Engineer: The target is cellulose synthase subunit D from Kerstersia, possibly just one domain of it.
Target sequence: MEAKFVQYFRELQSEVSVRPLLEAFGNALSEQLGVADARVFARRVGQSFAESQPLGEATTLDALQNQMNLFWSQLKWGQTTLEETAGALRIVHRFSPLVAALGEKSASWSPAFLEGVYQQWFLSLRLDPRLMVKQASDIDVTGSVEFRLERAAQQAPARSPGLFR
Starting binder, 68 residues: MEPSEEALEEYRRRADYLMENADKMTLEEIEEGIERIDRFMKENGIPHSIKFFFFKLFKESEIREKLQ

This is the structural model for those sequences.
């Protein structure tokens, strides 16, 4: 069977509903891992996801937000607002389907997936890794959650990063 | 309101100068430079460049830690 036909069949199968499977996985992870371990796992999955899903070109924060939202709208995974605040970037993700898909118990850990996604997208834009994306609010019933990109709680004596892109 | 091409060029010149010369400046000089560029951007409706924004975030965090 040619690779083109194999890819076609894989695409057809990906259109079946996998929601009951995702909920079973989410519930099992919630039961078998502590919250901290589940967050580490989810963050790593988010990093891998973002590596496989590079954004289009952007040189301004507005363009970056637009690229993120083109991607999210294709998946129907909500939308992102990027906002400068004093000493941080505020990242608001609205209408994420994570908790609905992975089960209610995942609310405590599944937003770390988005931490990983945003962190990796910023690293691909040459962000200094001493600046970290961290969840800054609980995810609410609509699937909305806030993160902040700011310096981790460690000393960083280094000079500013060089040019990027 | 979209910024003029002249304002965009001036922004790039100021941002590039600060980023290229930060090694030779005190943290106070860098902070003042960032503030002046921020004011110029706001006055002219210039969107944040990703490059300058990441530089600014990192430098502002460094300044906060060293003001002890």
């Amino acid at each position: 069977m040619e690779a083109k036909f194999v890819q076609y069949f894989r695409e057809l199968q990906s259109e079946v509903s996998v929601r009951p499977l995702l909920e079973a996985f989410g519930n099992a992870l919630s039961e078998q891992l502590g919250v901290a371990d589940a967050r580490v796992f989810a963050r790593r999955v988010g990093q891998s996801f973002a590596e496989s899903q590079p954004l289009g070109e952007a040189t301004t924060l507005d363009a970056l937000q637009n690229q993120m939202n083109l991607f999210w709208s294709q998946l129907k995974w909500g939308q992102t607002t990027l906002e400068e605040t004093a000493g941080a970037l505020r990242i608001v993700h609205r209408f994420s389907p994570l908790v609905a898909a992975l089960g209610e118990k995942s609310a405590s850990w599944s937003p770390a997936f988005l931490e990983g996604v945003y962190q990796q997208w910023f690293l691909s834009l040459r962000l200094d890794p001493r600046l970290m994306v961290k969840q800054a609010s609980d995810i609410d019933v609509t699937g909305s959650v806030e993160f902040r990109l700011e310096r981790a709680a460690q000393q960083a004596p280094a000079r500013s990063p060089g040019l990027f892109r | 309101m979209e910024p003029s091409e002249e304002a965009l060029e001036e922004y790039r010149r100021r941002a590039d100068y600060l980023m290229e010369n930060a090694d030779k400046m005190t943290l106070e000089e860098i902070e003042e430079g960032i503030e002046r560029i921020d004011r110029f951007m706001k006055e002219n409706g210039i969107p944040h460049s990703i490059k300058f924004f990441f530089f600014k975030l990192f430098k502002e965090s460094e300044i906060r830690e060293k003001l002890q």

Analyst: Every structure here is modelled, and every effect on binding is a computed prediction, not a measurement.

Engineer: The first design changes two neighbors on the binder's helix 3: F to W at position 54 and L to I at position 57. What happens?

Analyst: A predicted gain, so this becomes the best design so far. Binder F54 sits against the target's F122, L125, L127 and L149. W54 keeps most of that greasy contact, and its side chain adds a hydrogen bond to the backbone of L125. I57 still covers G87, A88 and L149, and now reaches L131. The larger aromatic ring, which can also hydrogen bond, probably suits this pocket, but the two substitutions are not tested apart.

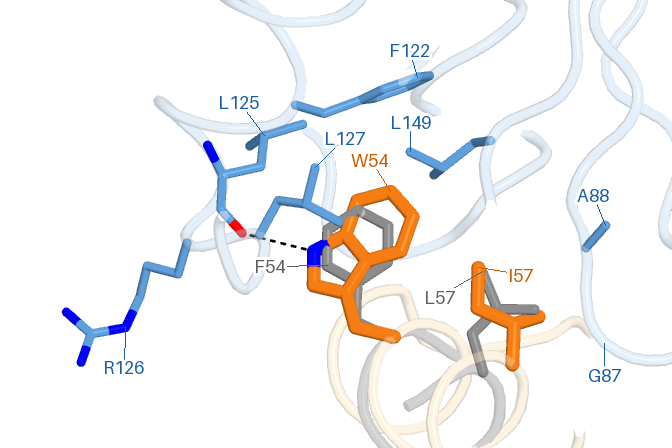
F to W at position 54 and L to I at position 57, near target residues F122, L125, L127 and L149; old side chains are gray, new ones orange and the target's residues blue. Only one of the repeated predictions is pictured each time, with dashes for its possible hydrogen bonds; the discussion ignores those that don't recur across predictions.

Engineer: Next, S to N at position 49, in the loop before helix 3, together with F to L at position 53 on the helix.

Analyst: Predicted binding is unchanged, and the best design so far stays as it is. S49 only grazes the target's T59 and T60, and N49 does no more. F53 rests on L61, E84 and L89; the smaller L53 loses L89, though the binder's I57 picks that residue up. That exchange may be why the pair comes out even.

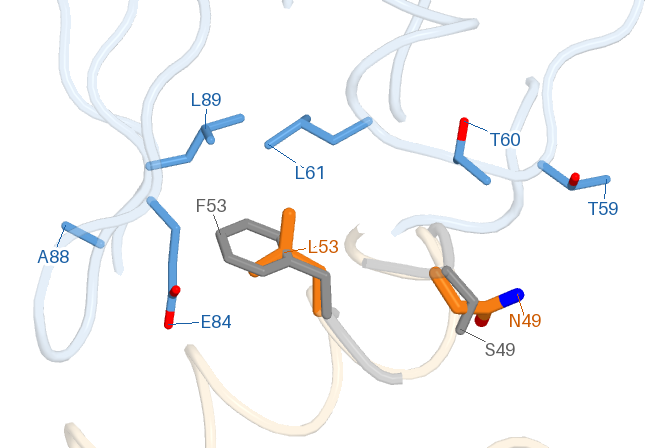
S to N at position 49 and F to L at position 53, near target residues T59, L61, E84 and L89.

Engineer: What about a single substitution at the start of helix 3, I to Y at position 50?

Analyst: No clear change is predicted, so it is not carried forward. I50 nestles among A58, T59, T60, L61, L64 and L125 of the target, and its backbone pairs with that of T59. Y50 keeps the backbone bond but loses T60 and L64. Nearby, W54 gives up its bond to L125's backbone and its contact with L149, while touching L125 and R126 instead. The ring seems to be accommodated by trading contacts, not adding them.

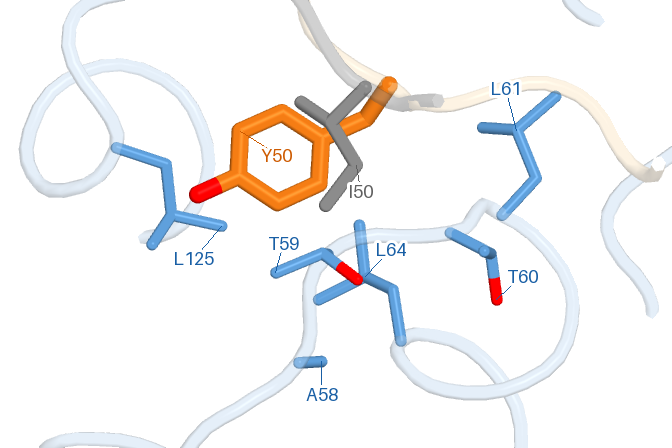
I to Y at position 50, near target residues A58, T59, L61, L64 and L125.

Engineer: Further along helix 3, S to G at position 61?

Analyst: This one is favored by the calculation and becomes the best design so far. The contacts don't explain it: S61 hydrogen bonds to the target's R151, and G61, with no side chain, hardly meets that residue. On paper the interface loses something, yet the prediction improves.

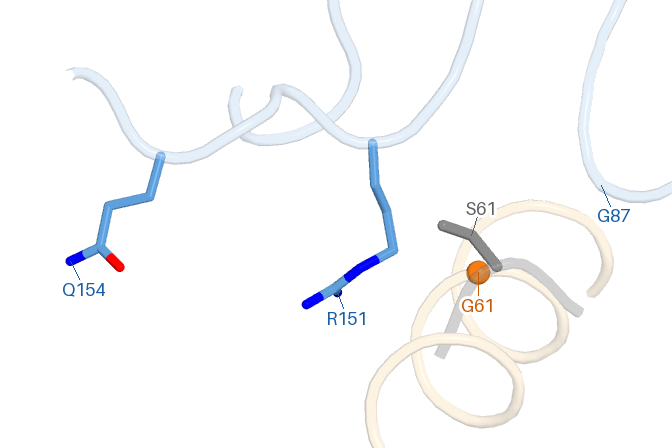
S to G at position 61, near target residues G87, R151 and Q154.

Engineer: Then P to L at position 47, in the loop leading into helix 3.

Analyst: It is predicted to diminish binding, so P47 stays. The proline lies against the target's T60. L47 keeps that contact and adds D62, but a greasy side chain gains little beside a charged one, which may be part of the reason.

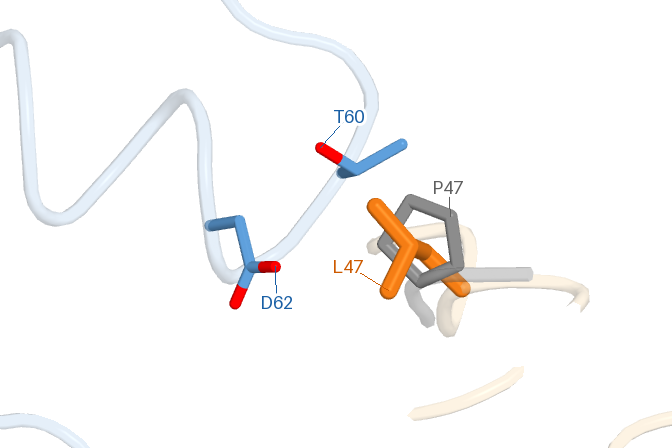
P to L at position 47, near target residues T60 and D62.

Engineer: Another pair: S to N at position 49 and I to A at position 50.

Analyst: The calculation sees no real difference, and the best design so far is kept. N49's side chain now hydrogen bonds to the backbone of the target's T59. A50 holds its own backbone bond to T59 but touches only T60 besides, losing the greasy contacts with L61, L64 and L125. The binder's W54 shifts onto L61 and L64, which may make up for the lost bulk.

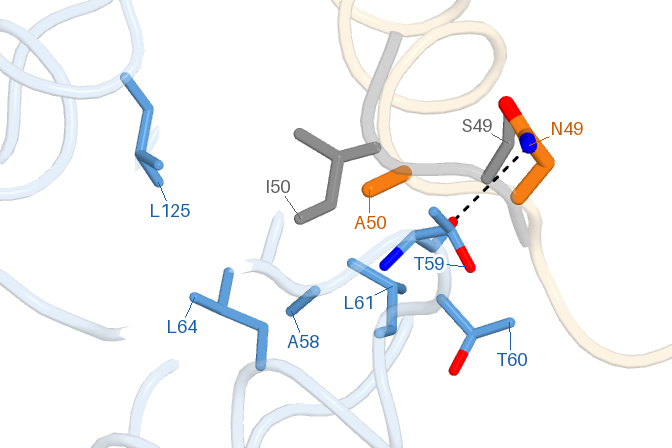
S to N at position 49 and I to A at position 50, near target residues T59, T60, L61, L64 and L125.

Engineer: Now four at once on helix 3: W to M at position 54, K to L at position 56, F to L at position 58 and E to D at position 62.

Analyst: A large predicted loss, and none of the four is kept. M54 drops F122 and the bond to L125's backbone. K56 forms a salt bridge with the target's E84, whereas L56 has no steady partner. L58 still meets R130 and L131, and D62 even gains a salt bridge with R151. Losing the positive charge opposite E84 is a plausible contributor, but the blame can't be divided among the four.

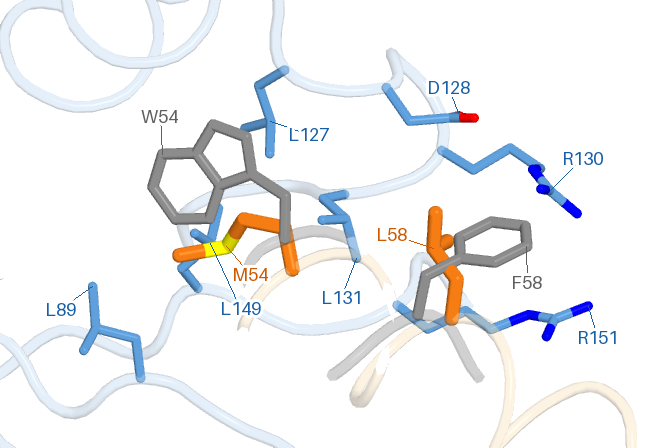
W to M at position 54 and F to L at position 58, near target residues L127, R130, L131, L149 and R151.

Engineer: Away from the interface, on helix 2: R to A at position 39?

Analyst: Predicted binding is reduced, and R39 stays. Neither R39 nor A39 has a steady contact with the target, so the interface offers no explanation.

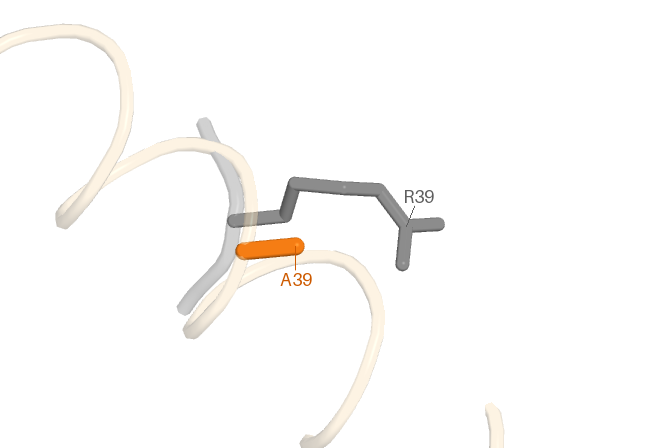
R to A at position 39, with no target residue close enough to be drawn.

Engineer: Four more together: S to Q at position 49, E to V at position 60, E to D at position 62 and E to Q at position 65.

Analyst: Strongly disfavored by the calculation, so the best design so far is unchanged. Q49 still only grazes T59 and T60. E60's side chain bonds to the backbone of the target's G87, and V60 contacts nothing steadily. D62 gains salt bridges with R130 and R151, but Q65 has only a hydrogen bond to R151 where E65 has a salt bridge. Less negative charge near the arginines may matter, though the substitutions can't be separated.

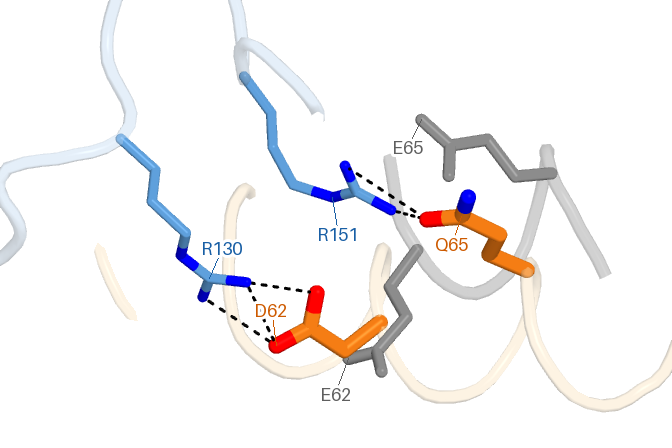
E to D at position 62 and E to Q at position 65, near target residues R130 and R151.

Engineer: And this set: H to K at position 48, S to N at position 49, K to L at position 51 and F to Y at position 58.

Analyst: It is predicted to boost binding, and all four are carried forward in a new best design so far. H48 hydrogen bonds to the target's E84; K48 makes a salt bridge there and keeps the backbone pairing with L61. N49 bonds to T59's backbone. L51 touches R126, where K51 has no steady contact. Y58 keeps F58's contacts with R130, L131 and R151 and adds hydrogen bonds to both arginines. Better-matched charge and polarity are a likely reason, but the gain belongs to the set.

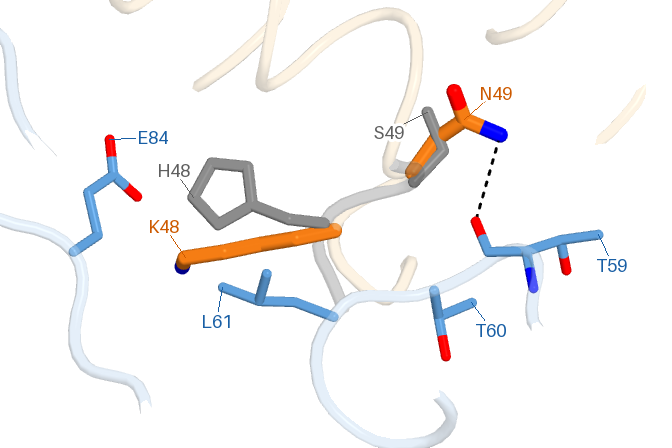
H to K at position 48 and S to N at position 49, near target residues T59, T60, L61 and E84.

Engineer: On that design, four again: N to S at position 49, I to V at position 50, F to L at position 53 and I to L at position 57.

Analyst: Predicted binding is about the same, so nothing is carried forward. S49 loses the bond to T59's backbone, V50 loses A58 and L125, and L53 loses L89. L57 keeps all of I57's contacts. The replacements at 50, 53 and 57 are still greasy, which may be why the set is tolerated.

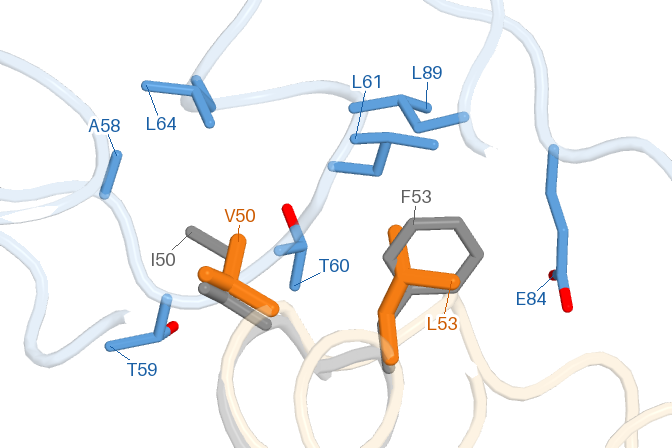
I to V at position 50 and F to L at position 53, near target residues A58, T59, L64, E84 and L89.

Engineer: Does K to Q at position 48, with L to F at position 51, do anything?

Analyst: Nothing decisive: the two designs come out level, and the earlier one is kept. Q48 swaps the salt bridge with the target's E84 for a hydrogen bond, and F51 rests on R126 just as L51 does. Elsewhere, the binder's R64 gains a salt bridge with E150, which may offset the charge lost at 48.

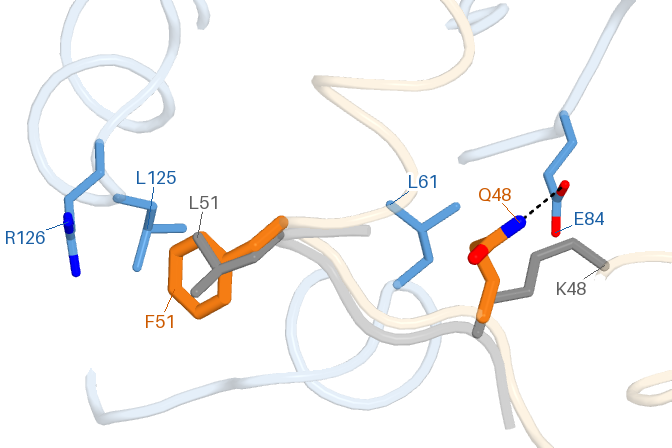
K to Q at position 48 and L to F at position 51, near target residues L61, E84, L125 and R126.

Engineer: Two on helix 3: I to F at position 50 and E to Y at position 60.

Analyst: Binding is predicted to fall sharply, and both are dropped. I50 fills the space by T59, L64 and L125, and E60 bonds to G87's backbone. The model can't place the new version dependably, so its contacts can't be read. Bulk at 50 or the lost charge at 60 could each be involved.

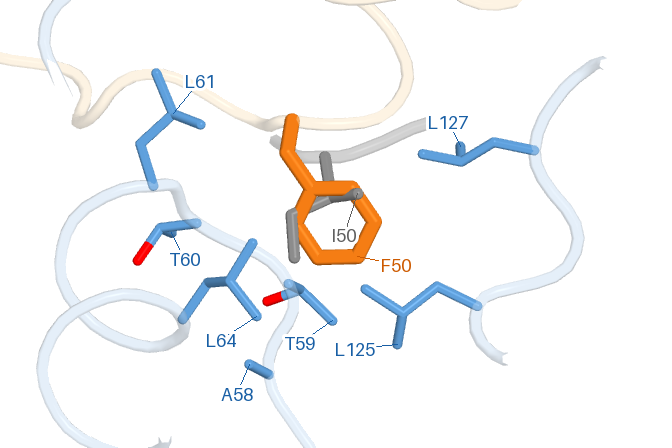
I to F at position 50, near target residues A58, T59, T60, L64 and L125.

Engineer: A lone substitution in the loop, N to Y at position 49?

Analyst: A large predicted loss; N49 stays. Its small polar side chain bonds to the backbone of the target's T59. With Y49 the predicted placement is unreliable, so there are no new contacts to compare. The much larger side chain probably fits poorly here.

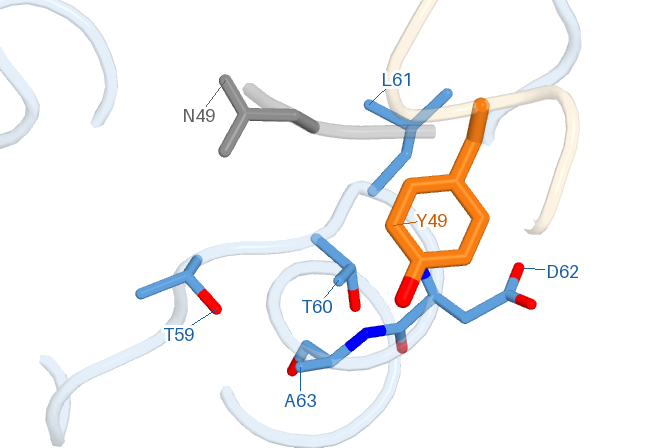
N to Y at position 49, laid onto the earlier design's pose, near target residues T59, T60, L61 and D62.

Engineer: F to Y at position 53, paired with K to G at position 56?

Analyst: Heavily disfavored, so the best design so far stands. Y53 keeps L61, E84 and L89 and adds a hydrogen bond to A88's backbone. G56, however, has no side chain to replace K56's salt bridge with the target's E84, and K48 also loses its backbone pairing with L61. The missing charge at 56 is the likelier cause, though the pair isn't split.

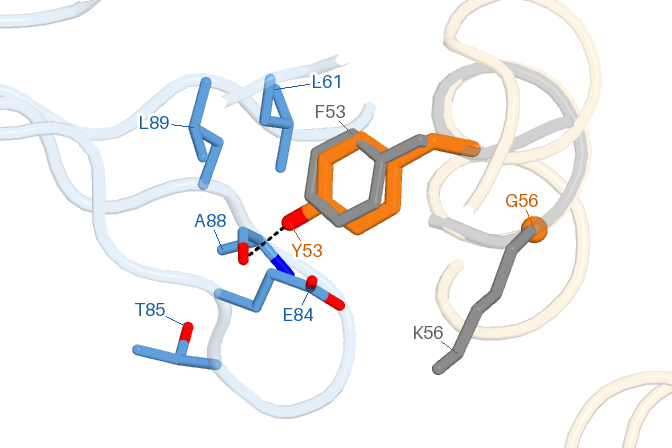
F to Y at position 53 and K to G at position 56, near target residues L61, E84, A88 and L89.

Engineer: Last, I to W at position 50 and I to S at position 57.

Analyst: Again a large predicted loss, and neither is kept. I50 and I57 both bury greasy side chains, the latter against G87, A88, L131 and L149. The new complex has no dependable predicted arrangement. A small polar serine probably suits that greasy patch poorly, but W50 may be equally at fault.

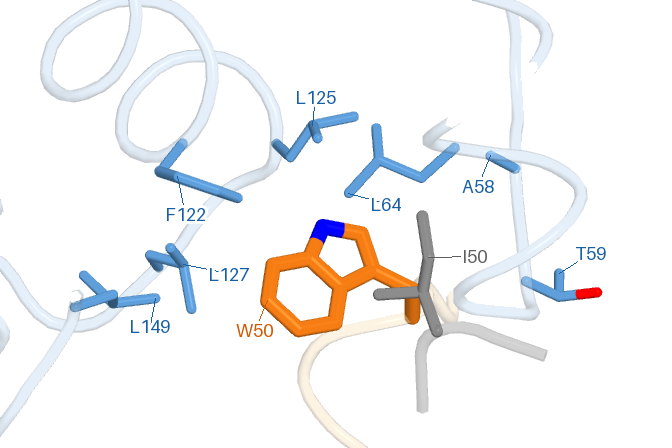
I to W at position 50, near target residues T59, L64, F122, L125 and L149.

Engineer: So which design finishes as the overall best?

Analyst: The one combining W54, I57, G61, K48, N49, L51 and Y58, with a large predicted gain over the start.
Final binder: MEPSEEALEEYRRRADYLMENADKMTLEEIEEGIERIDRFMKENGIPKNILFFWFKIYKEGEIREKLQ

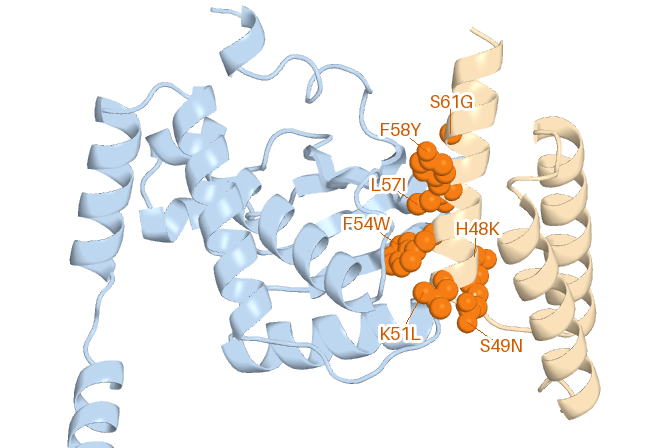
The whole final complex, with the target in pale blue, the binder in pale orange and the side chains that differ from the start as orange spheres.

Engineer: What does this target want from a binder?

Analyst: The predictions favor a greasy face on helix 3, flanked by matched charges. Position 50 accepts I, V, A or Y, while both sets containing F or W there fail. Position 53 tolerates F or L. At 54, W belongs to a favored pair and M to a failed set. Position 57 takes I or L; S appears only in a failure.

Around the target's E84, a positive charge at 56 looks valuable, since both sets without it lose heavily; at 48, K or Q serves about equally. Toward R130 and R151, the predictions favor Y58 and the acids at 60 and 65, though only in combined tests. E62 is best left alone: shortening it to D adds salt bridges, yet appears only in failures.

In the loop, keep P47 and a small side chain at 49, where S and N look interchangeable and Y is strongly disfavored. G61 and R39 are also favored, for reasons the contacts don't show. Above all, avoid trading away charge opposite E84 or forcing bulk into the loop, and don't take an added contact as proof of better binding.